# Nanobody variants against holo-[acyl-carrier-protein] synthase

Target, holo-[acyl-carrier-protein] synthase from Eubacteriales: MILGIGVDSIEISRVVKAMEKEYFVHRIFTEKERAEMEHAKRRGASDFAGKEAVVKAFGTGFAGIDACEVEILRRESGAPYVTLYGAARKKAEEMGITDWKISITNTKEVATAFVIAVADDVKE

Starting nanobody: QVQLQESGGGLVQAGGSLRLSCAASGYSISRYDMAWYRQAPGKEREFVAAISTGLGTHYADSVKGRFTISRDNAKNTVYLQMNSLKPEDTAVYYCAAILLEGLDMTPYWGQGTQVTVSS

Predicted structure:
């Protein structure tokens, strides 16, 4: 069952420029995300778009949710996946969200993330 | 814009404690991340501690376990409790209100308060 949908597009250069500030990087990204970005700063734009898409699917934006509580990492295949912490995790539990589907695509200039918040089948 | 005034600085012996306060006026701090930075003579201003609008905290490695940041939005005030002070903590401490709007990060600075830790 689909409980929410979120989409975000953002100019990659704007995120890369914001990432020049160490405070921004630590405020927005988890330690694992920062490790994945060490040699690929443009991934930060994709991850930021993913975080925005998730909180749009909540319908709240980042009100009461820190961006680092929405973690966007890559599987070995390169596919993105969402992990939630803290207030973001609590929000997902309140909404009955049990899984996230996420897809990210980039042009040279723009990163776009699309997420679907899903619930498992109804219990007996 | 938001105006910030620090207080609570002074002279203290190594191992001592101080509590800094930063009173805000003009605007509510509820929409701002609040932070403390410090600047020793001849050095660049460096990050000390921050507390987000969501109450998440972050500390520089050099102060972890010794310093605690907190905020009271109702009193429009942020605090820095500094324990186990060392001579290397000697600096002017600046309060900052940081407005994060999407990717835009706009800092507003206080005037600073001197902290001097004698050995």
């Amino acid at each position: 069952m689909i409980l929410g949908i979120g989409v975000d597009s953002i100019e990659i250069s704007r995120v890369v420029k914001a990432m020049e500030k160490e405070y921004f990087v630590h405020r927005i990204f988890t330690e694992k995300e920062r490790a994945e970005m060490e040699h690929a700063k443009r991934r930060g734009a994709s991850d930021f778009a993913g975080k925005e898409a998730v909180v749009k699917a909540f319908g709240t934006g980042f009100a009461g949710i820190d961006a680092c509580e929405v973690e966007i990492l890559r599987r070995e295949s390169g596919a993105p996946y969402v992990t939630l912490y803290g207030a973001a995790r609590k929000k997902a539990e309140e909404m009955g969200i049990t899984d996230w589907k996420i897809s990210i695509t980039n042009t040279k200039e723009v990163a776009t993330a699309f997420v679907i918040a899903v619930a498992d089948d109804v219990k007996e | 814009q938001v105006q910030l005034q620090e207080s609570g600085g002074g002279l203290v012996q190594a191992g001592g404690s101080l509590r800094l306060s930063c009173a805000a006026s003009g605007y509510s701090i509820s929409r701002y991340d609040m932070a403390w930075y410090r600047q020793a003579p001849g050095k660049e201003r460096e990050f000390v501690a921050a507390i987000s609008t969501g109450l998440g905290t972050h500390y520089a490695d050099s102060v972890k376990g010794r310093f605690t940041i907190s905020r009271d939005n109702a009193k429009n005030t942020v605090y820095l409790q500094m324990n186990s002070l060392k001579p290397e903590d000697t600096a002017v401490y600046y309060c900052a209100a940081i407005l994060l709007e999407g990717l835009d990060m706009t800092p507003y600075w206080g005037q600073g308060t001197q902290v001097t830790v004698s050995s």

The site on the target is mostly helical. It includes the nonpolar residues I10, V15, A18, F24 and F48, along with R14, K21, Y23, H26 and R27, and a loop at G64 to D66 that leads into C68 and E69. Numbering is sequential along each chain, with no antibody scheme.

In the starting nanobody, D33, F47, A50, I98 and M105 surround target Y23, D33 and S52 meet target R27, and L100 and L103 lie against target F24. Each variant is built on the best design so far, called the baseline. All structures and binding effects here are computed and would need to be checked by experiment.

## 1. D33Q

Carrying D33Q, the modelled complex appears far less stable than the baseline. In CDR1, D33 rests against target Y23 and R27, with a hydrogen bond to the tyrosine and a salt bridge to the arginine. Glutamine is longer and neutral, so it cannot keep the salt bridge, and the variant has no reliable binding pose. D33 stays.

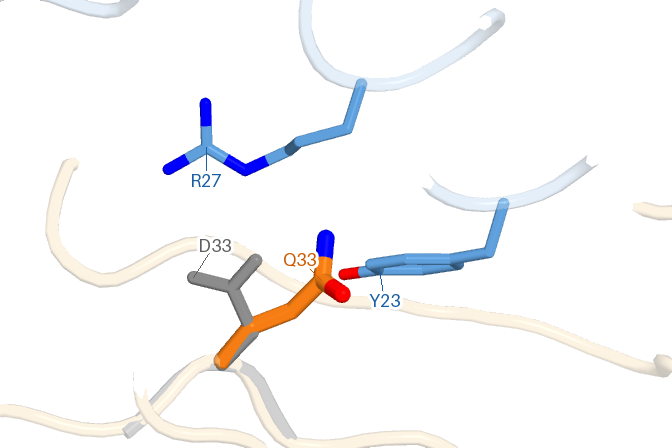
D33Q is laid onto the earlier pose, with the old side chain gray, the new one orange, and target Y23 and R27 blue. Throughout, dashed lines are the polar contacts of just the one model drawn; a bond that most other predictions lack is treated as absent in the text.

## 2. G56V

For G56V, predicted binding is about steady. G56 in CDR2 has no lasting contact with the target, while valine reaches target D66. That added contact apparently brings little, and the substitution is not kept.

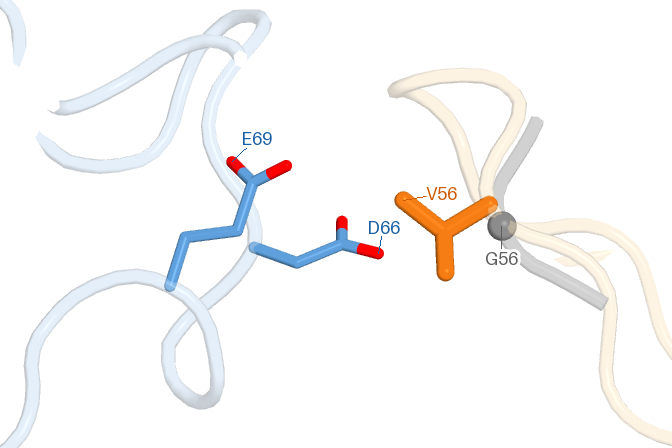
G56V is shown with target D66 and E69.

## 3. D33Y

For binding to the target, D33Y is predicted to be very harmful. The variant cannot be placed with confidence. A bulky neutral ring gives up the charge pairing with target R27 and may also crowd target Y23. The baseline is unchanged.

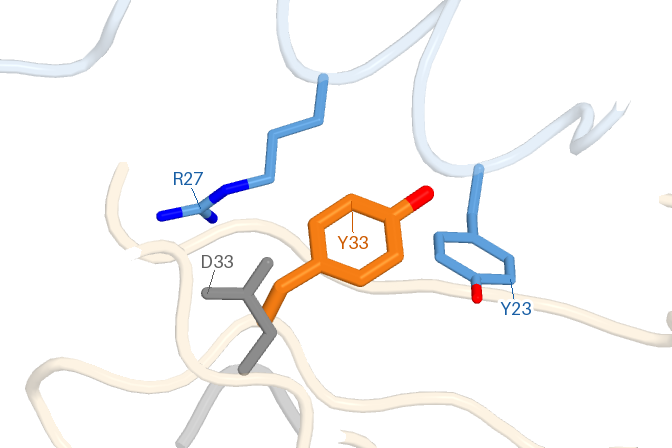
D33Y is shown with target Y23 and R27.

## 4. D33S

Relative to the baseline, D33S greatly weakens the computed association, and no dependable pose emerges. Serine is too small for crowding to be a likely cause. Like glutamine and tyrosine it lacks a negative charge, which suggests that the salt bridge to target R27 is what matters. D33 is retained.

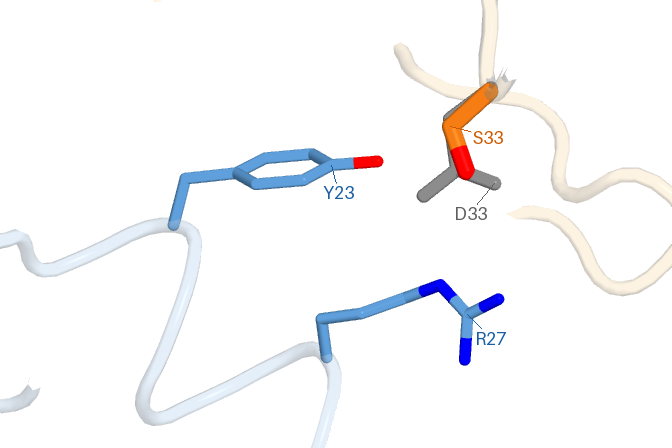
D33S is overlaid on the earlier pose beside target Y23 and R27.

## 5. S52N and G102A

Given S52N and G102A, the variant is expected to fall short of the baseline. In CDR2, N52 keeps serine's contact with target R27 and adds a hydrogen bond to target D66. In CDR3, G102 only grazes target F24 and F48, whereas A102 makes a backbone hydrogen bond to target R14.

The nanobody also shifts. Its T53 gains hydrogen bonds to target R27 and the backbone of target F62 and G64, but its D33, F47 and A50 lose their packing against target Y23. The new polar contacts seem not to repay that loss. Neither substitution can be blamed alone, and both are dropped.

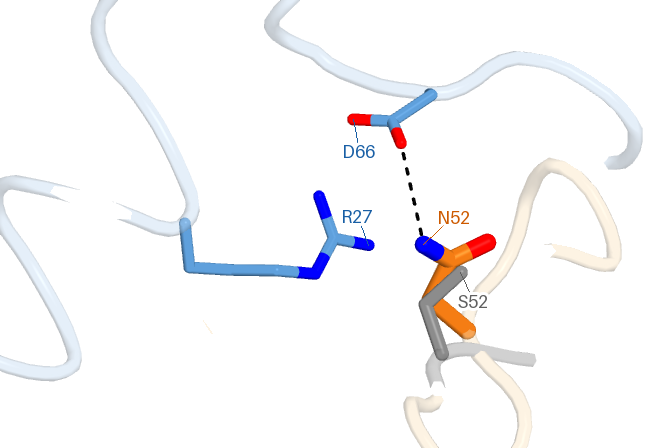
S52N is shown with target R27 and D66.

## 6. L100V

In predicted standing, L100V roughly matches the baseline. The shorter CDR3 side chain lets go of target F24. Meanwhile, binder H58 gains a hydrogen bond to the backbone of target H26, and binder M105 meets target R27. These changes may offset one another, and L100 stays.

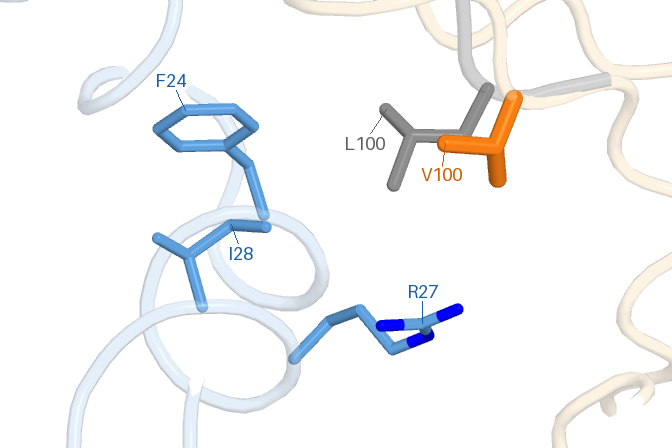
L100V is shown with target F24, R27 and I28.

## 7. L103W

With L103W, the modelled complex appears much less stable than the baseline. L103 in CDR3 nestles among target I10, R14, V15, A18, F24 and F48, a largely nonpolar pocket. Tryptophan is also hydrophobic but probably too large for this space, and the variant finds no convincing pose. Leucine is kept.

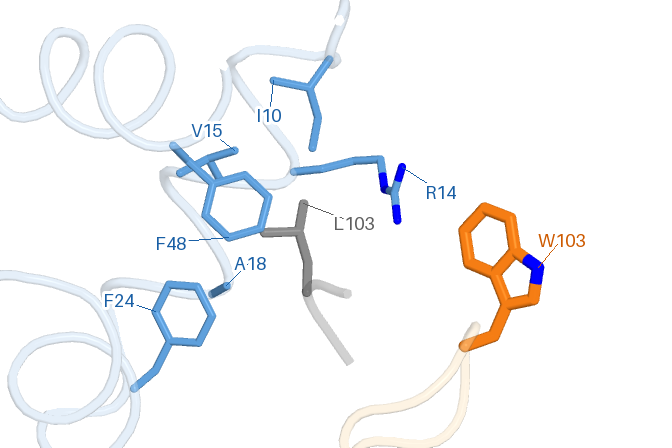
L103W is laid onto the earlier pose among target I10, R14, V15, A18, F24 and F48.

## 8. I98P and L100N

For I98P with L100N, predicted binding is far lower. In the baseline, these CDR3 residues lie against target Y23 and F24 respectively, while the variant's placement is uncertain. Proline may distort the loop, and polar asparagine is a poor partner for a phenyl ring, but the effects cannot be separated. Both are discarded.

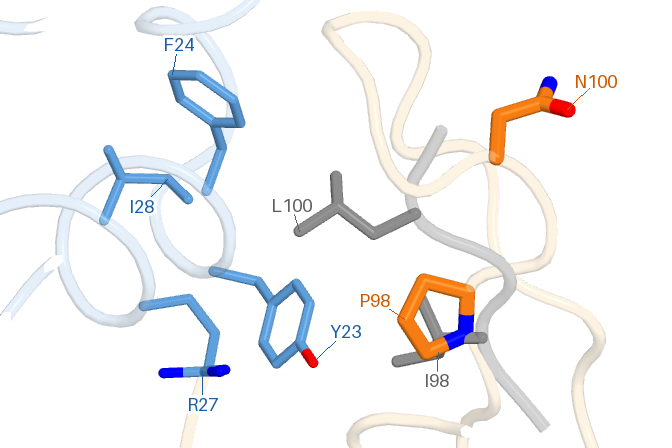
I98P and L100N are shown with target Y23, F24, R27 and I28.

## 9. P107F

For predicted binding, P107F is beneficial. P107 in CDR3 makes no consistent target contact, whereas phenylalanine joins the packing around target Y23. Elsewhere, binder F47 meets target H26, and binder H58 hydrogen-bonds to that residue's backbone and leans on target R27. The added ring plausibly helps seat the nanobody on this helix. This variant becomes the baseline.

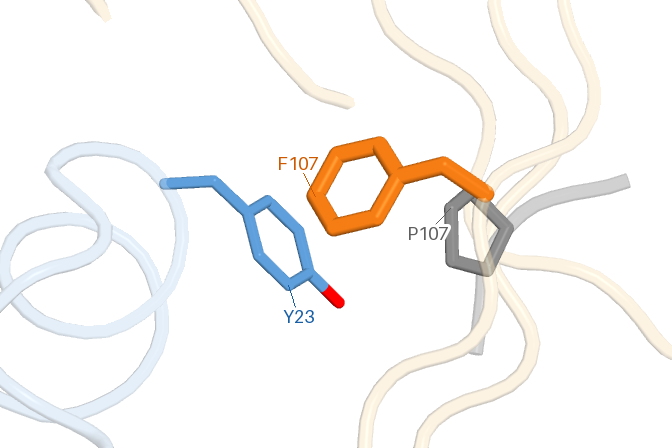
P107F is shown with target Y23.

## 10. G54N and E101R

Relative to the baseline, G54N with E101R strengthens the computed association. G54 in CDR2 has no steady partner, but N54 fits against target G64 and D66 and hydrogen-bonds to the aspartate, a natural acceptor for an amide. Position 101 in CDR3 makes no lasting contact before or after. The contacts point toward N54, although a longer-range effect of the charge reversal cannot be excluded. Both are carried forward.

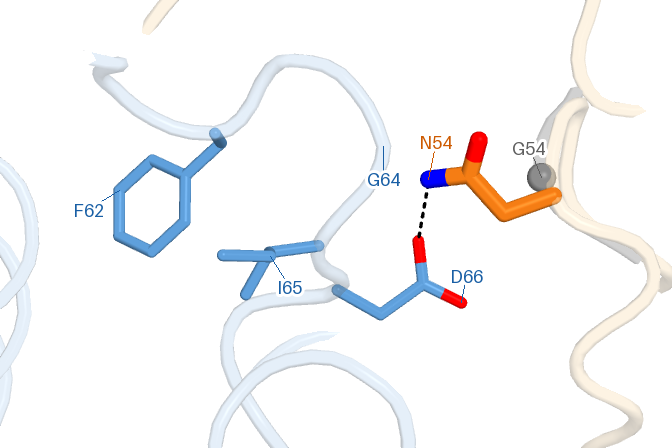
G54N is shown with target F62, G64, I65 and D66.

## 11. F107E

Given F107E, the variant is expected to fall far short of the baseline. F107 now lies against target K21 and Y23, and glutamate trades this packing for a salt bridge to the lysine. Binder Y59 also loses its backbone hydrogen bond to target H26, and binder M105 loses touch with target A18. The charge pair appears to be a poor replacement for the ring's broad nonpolar surface, so F107 stays.

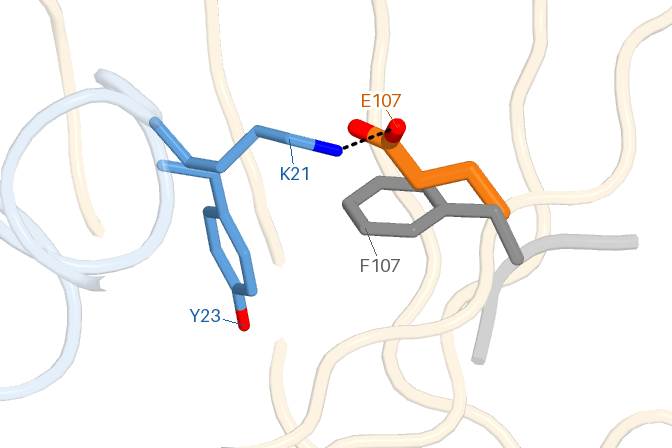
F107E is shown with target K21 and Y23.

## 12. G56I

Set against the baseline, G56I is predicted to outperform it. Glycine only brushes target D66, while isoleucine packs against target D66, C68 and E69. Binder D33 also regains packing against target R27. Isoleucine's extra carbon may supply reach that valine lacks, though valine was tried on an earlier baseline. G56I is carried forward.

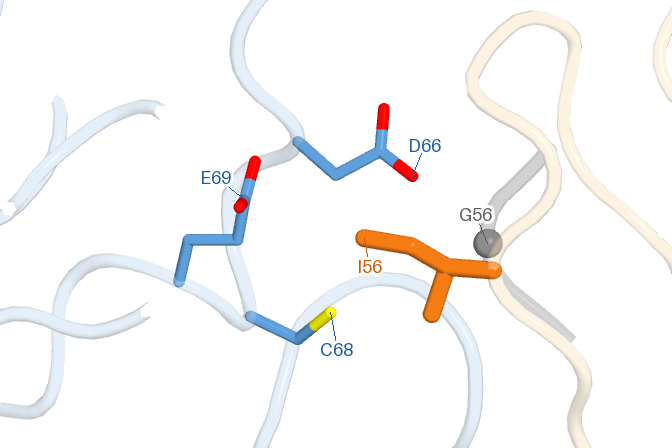
G56I is shown with target D66, C68 and E69.

## 13. D104Y

Carrying D104Y, the modelled complex appears less stable than the baseline. Aspartate and tyrosine both just skim target R14, so direct contacts at this CDR3 position do not explain the result. The cost may be indirect, since binder H58, L100 and M105 lose their packing against target R27, F24 and A18 respectively. D104 is retained.

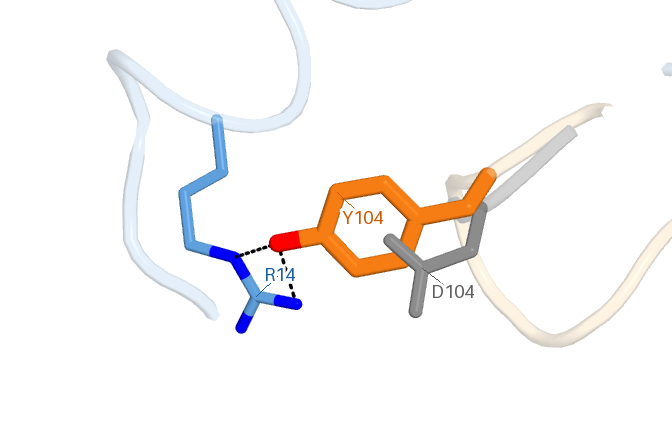
D104Y is shown with target R14.

## 14. D33E and L103Q

For D33E with L103Q, predicted binding is much lower, and no trustworthy pose is found. Glutamate keeps the charge but lengthens the side chain that meets target Y23 and R27. Glutamine brings a polar amide to the nonpolar pocket that leucine fills. Either could be responsible, so glutamate's suitability on its own remains open. Neither is kept.

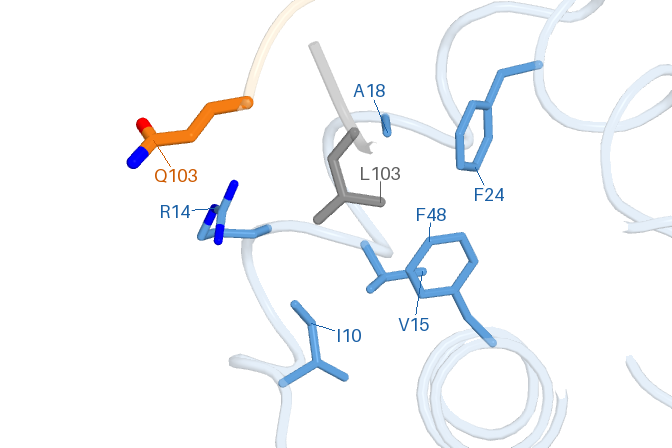
L103Q is overlaid on the earlier pose among target I10, R14, V15, A18, F24 and F48.

## 15. L103I

For predicted binding, L103I is largely inconsequential. Isoleucine keeps leucine's pocket contacts except for target A18, and binder D104 gains a salt bridge to target R14. The pocket seems to tolerate different branching when size and hydrophobicity are preserved. The baseline keeps L103.

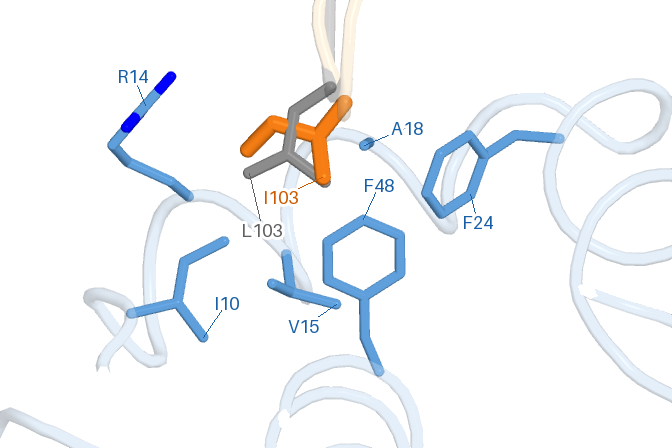
L103I is shown with target I10, R14, V15, A18, F24 and F48.

## 16. S52D and N54G

Relative to the baseline, S52D with N54G sharply weakens the computed association. By this stage, binder S52 and N54 both hydrogen-bond to target D66. In the variant those bonds are gone, with D52 hardly reaching target R27 and G54 making no steady contact. Binder I56 also loses target D66 and C68, and binder F47 loses target H26. Repulsion between the aspartates and removal of the amide could each loosen CDR2. Neither substitution is adopted.

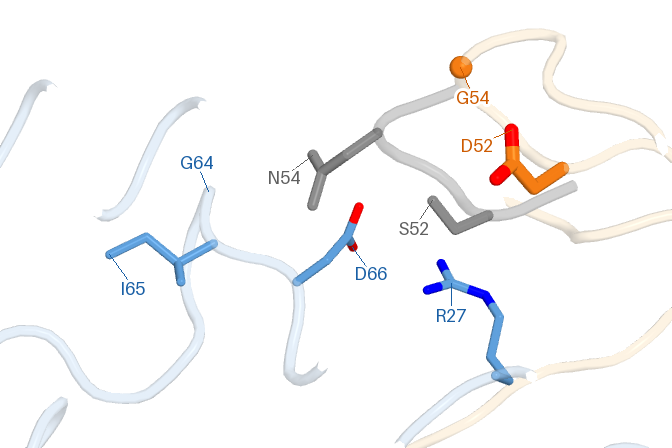
S52D and N54G are shown with target R27, G64, I65 and D66.

## The final design

The best design carries G54N, G56I, E101R and P107F. It is predicted to bind far better than the starting nanobody, and its interface is modelled with confidence.

Final nanobody: QVQLQESGGGLVQAGGSLRLSCAASGYSISRYDMAWYRQAPGKEREFVAAISTNLITHYADSVKGRFTISRDNAKNTVYLQMNSLKPEDTAVYYCAAILLRGLDMTFYWGQGTQVTVSS

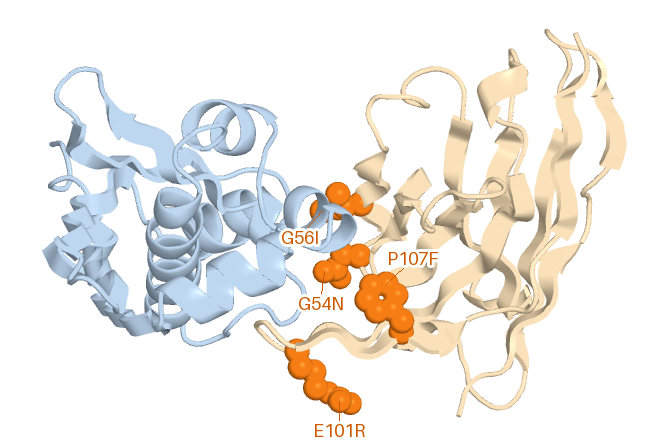
The whole final complex shows the target in pale blue and the nanobody in pale orange, with side chains that differ from the start as orange spheres.

## What this target wants from a binder

The predictions favor a binder anchored at positions 33 and 103. Aspartate at 33 pairs with target R27 and hydrogen-bonds to target Y23. A medium-sized aliphatic residue at 103, either leucine or isoleucine, fills the pocket lined by target F24 and F48.

They also favor nonpolar packing around target K21 and Y23, supplied by binder F47, A50, I98, M105 and F107. In CDR2, they favor neutral hydrogen-bond donors facing target D66, as S52 and N54 do, although N54 is never tested alone. Isoleucine at binder position 56 extends the interface to target C68 and E69, while position 100 accepts leucine or valine.

In the binder, the predictions argue against neutral residues at 33, tryptophan at 103, tyrosine at 104 and glutamate at 107. Paired substitutions cast less certain doubt on proline at 98, polar residues at 100 and 103, and aspartate at 52. New hydrogen bonds or salt bridges are not favored when they come at the cost of packing around target Y23.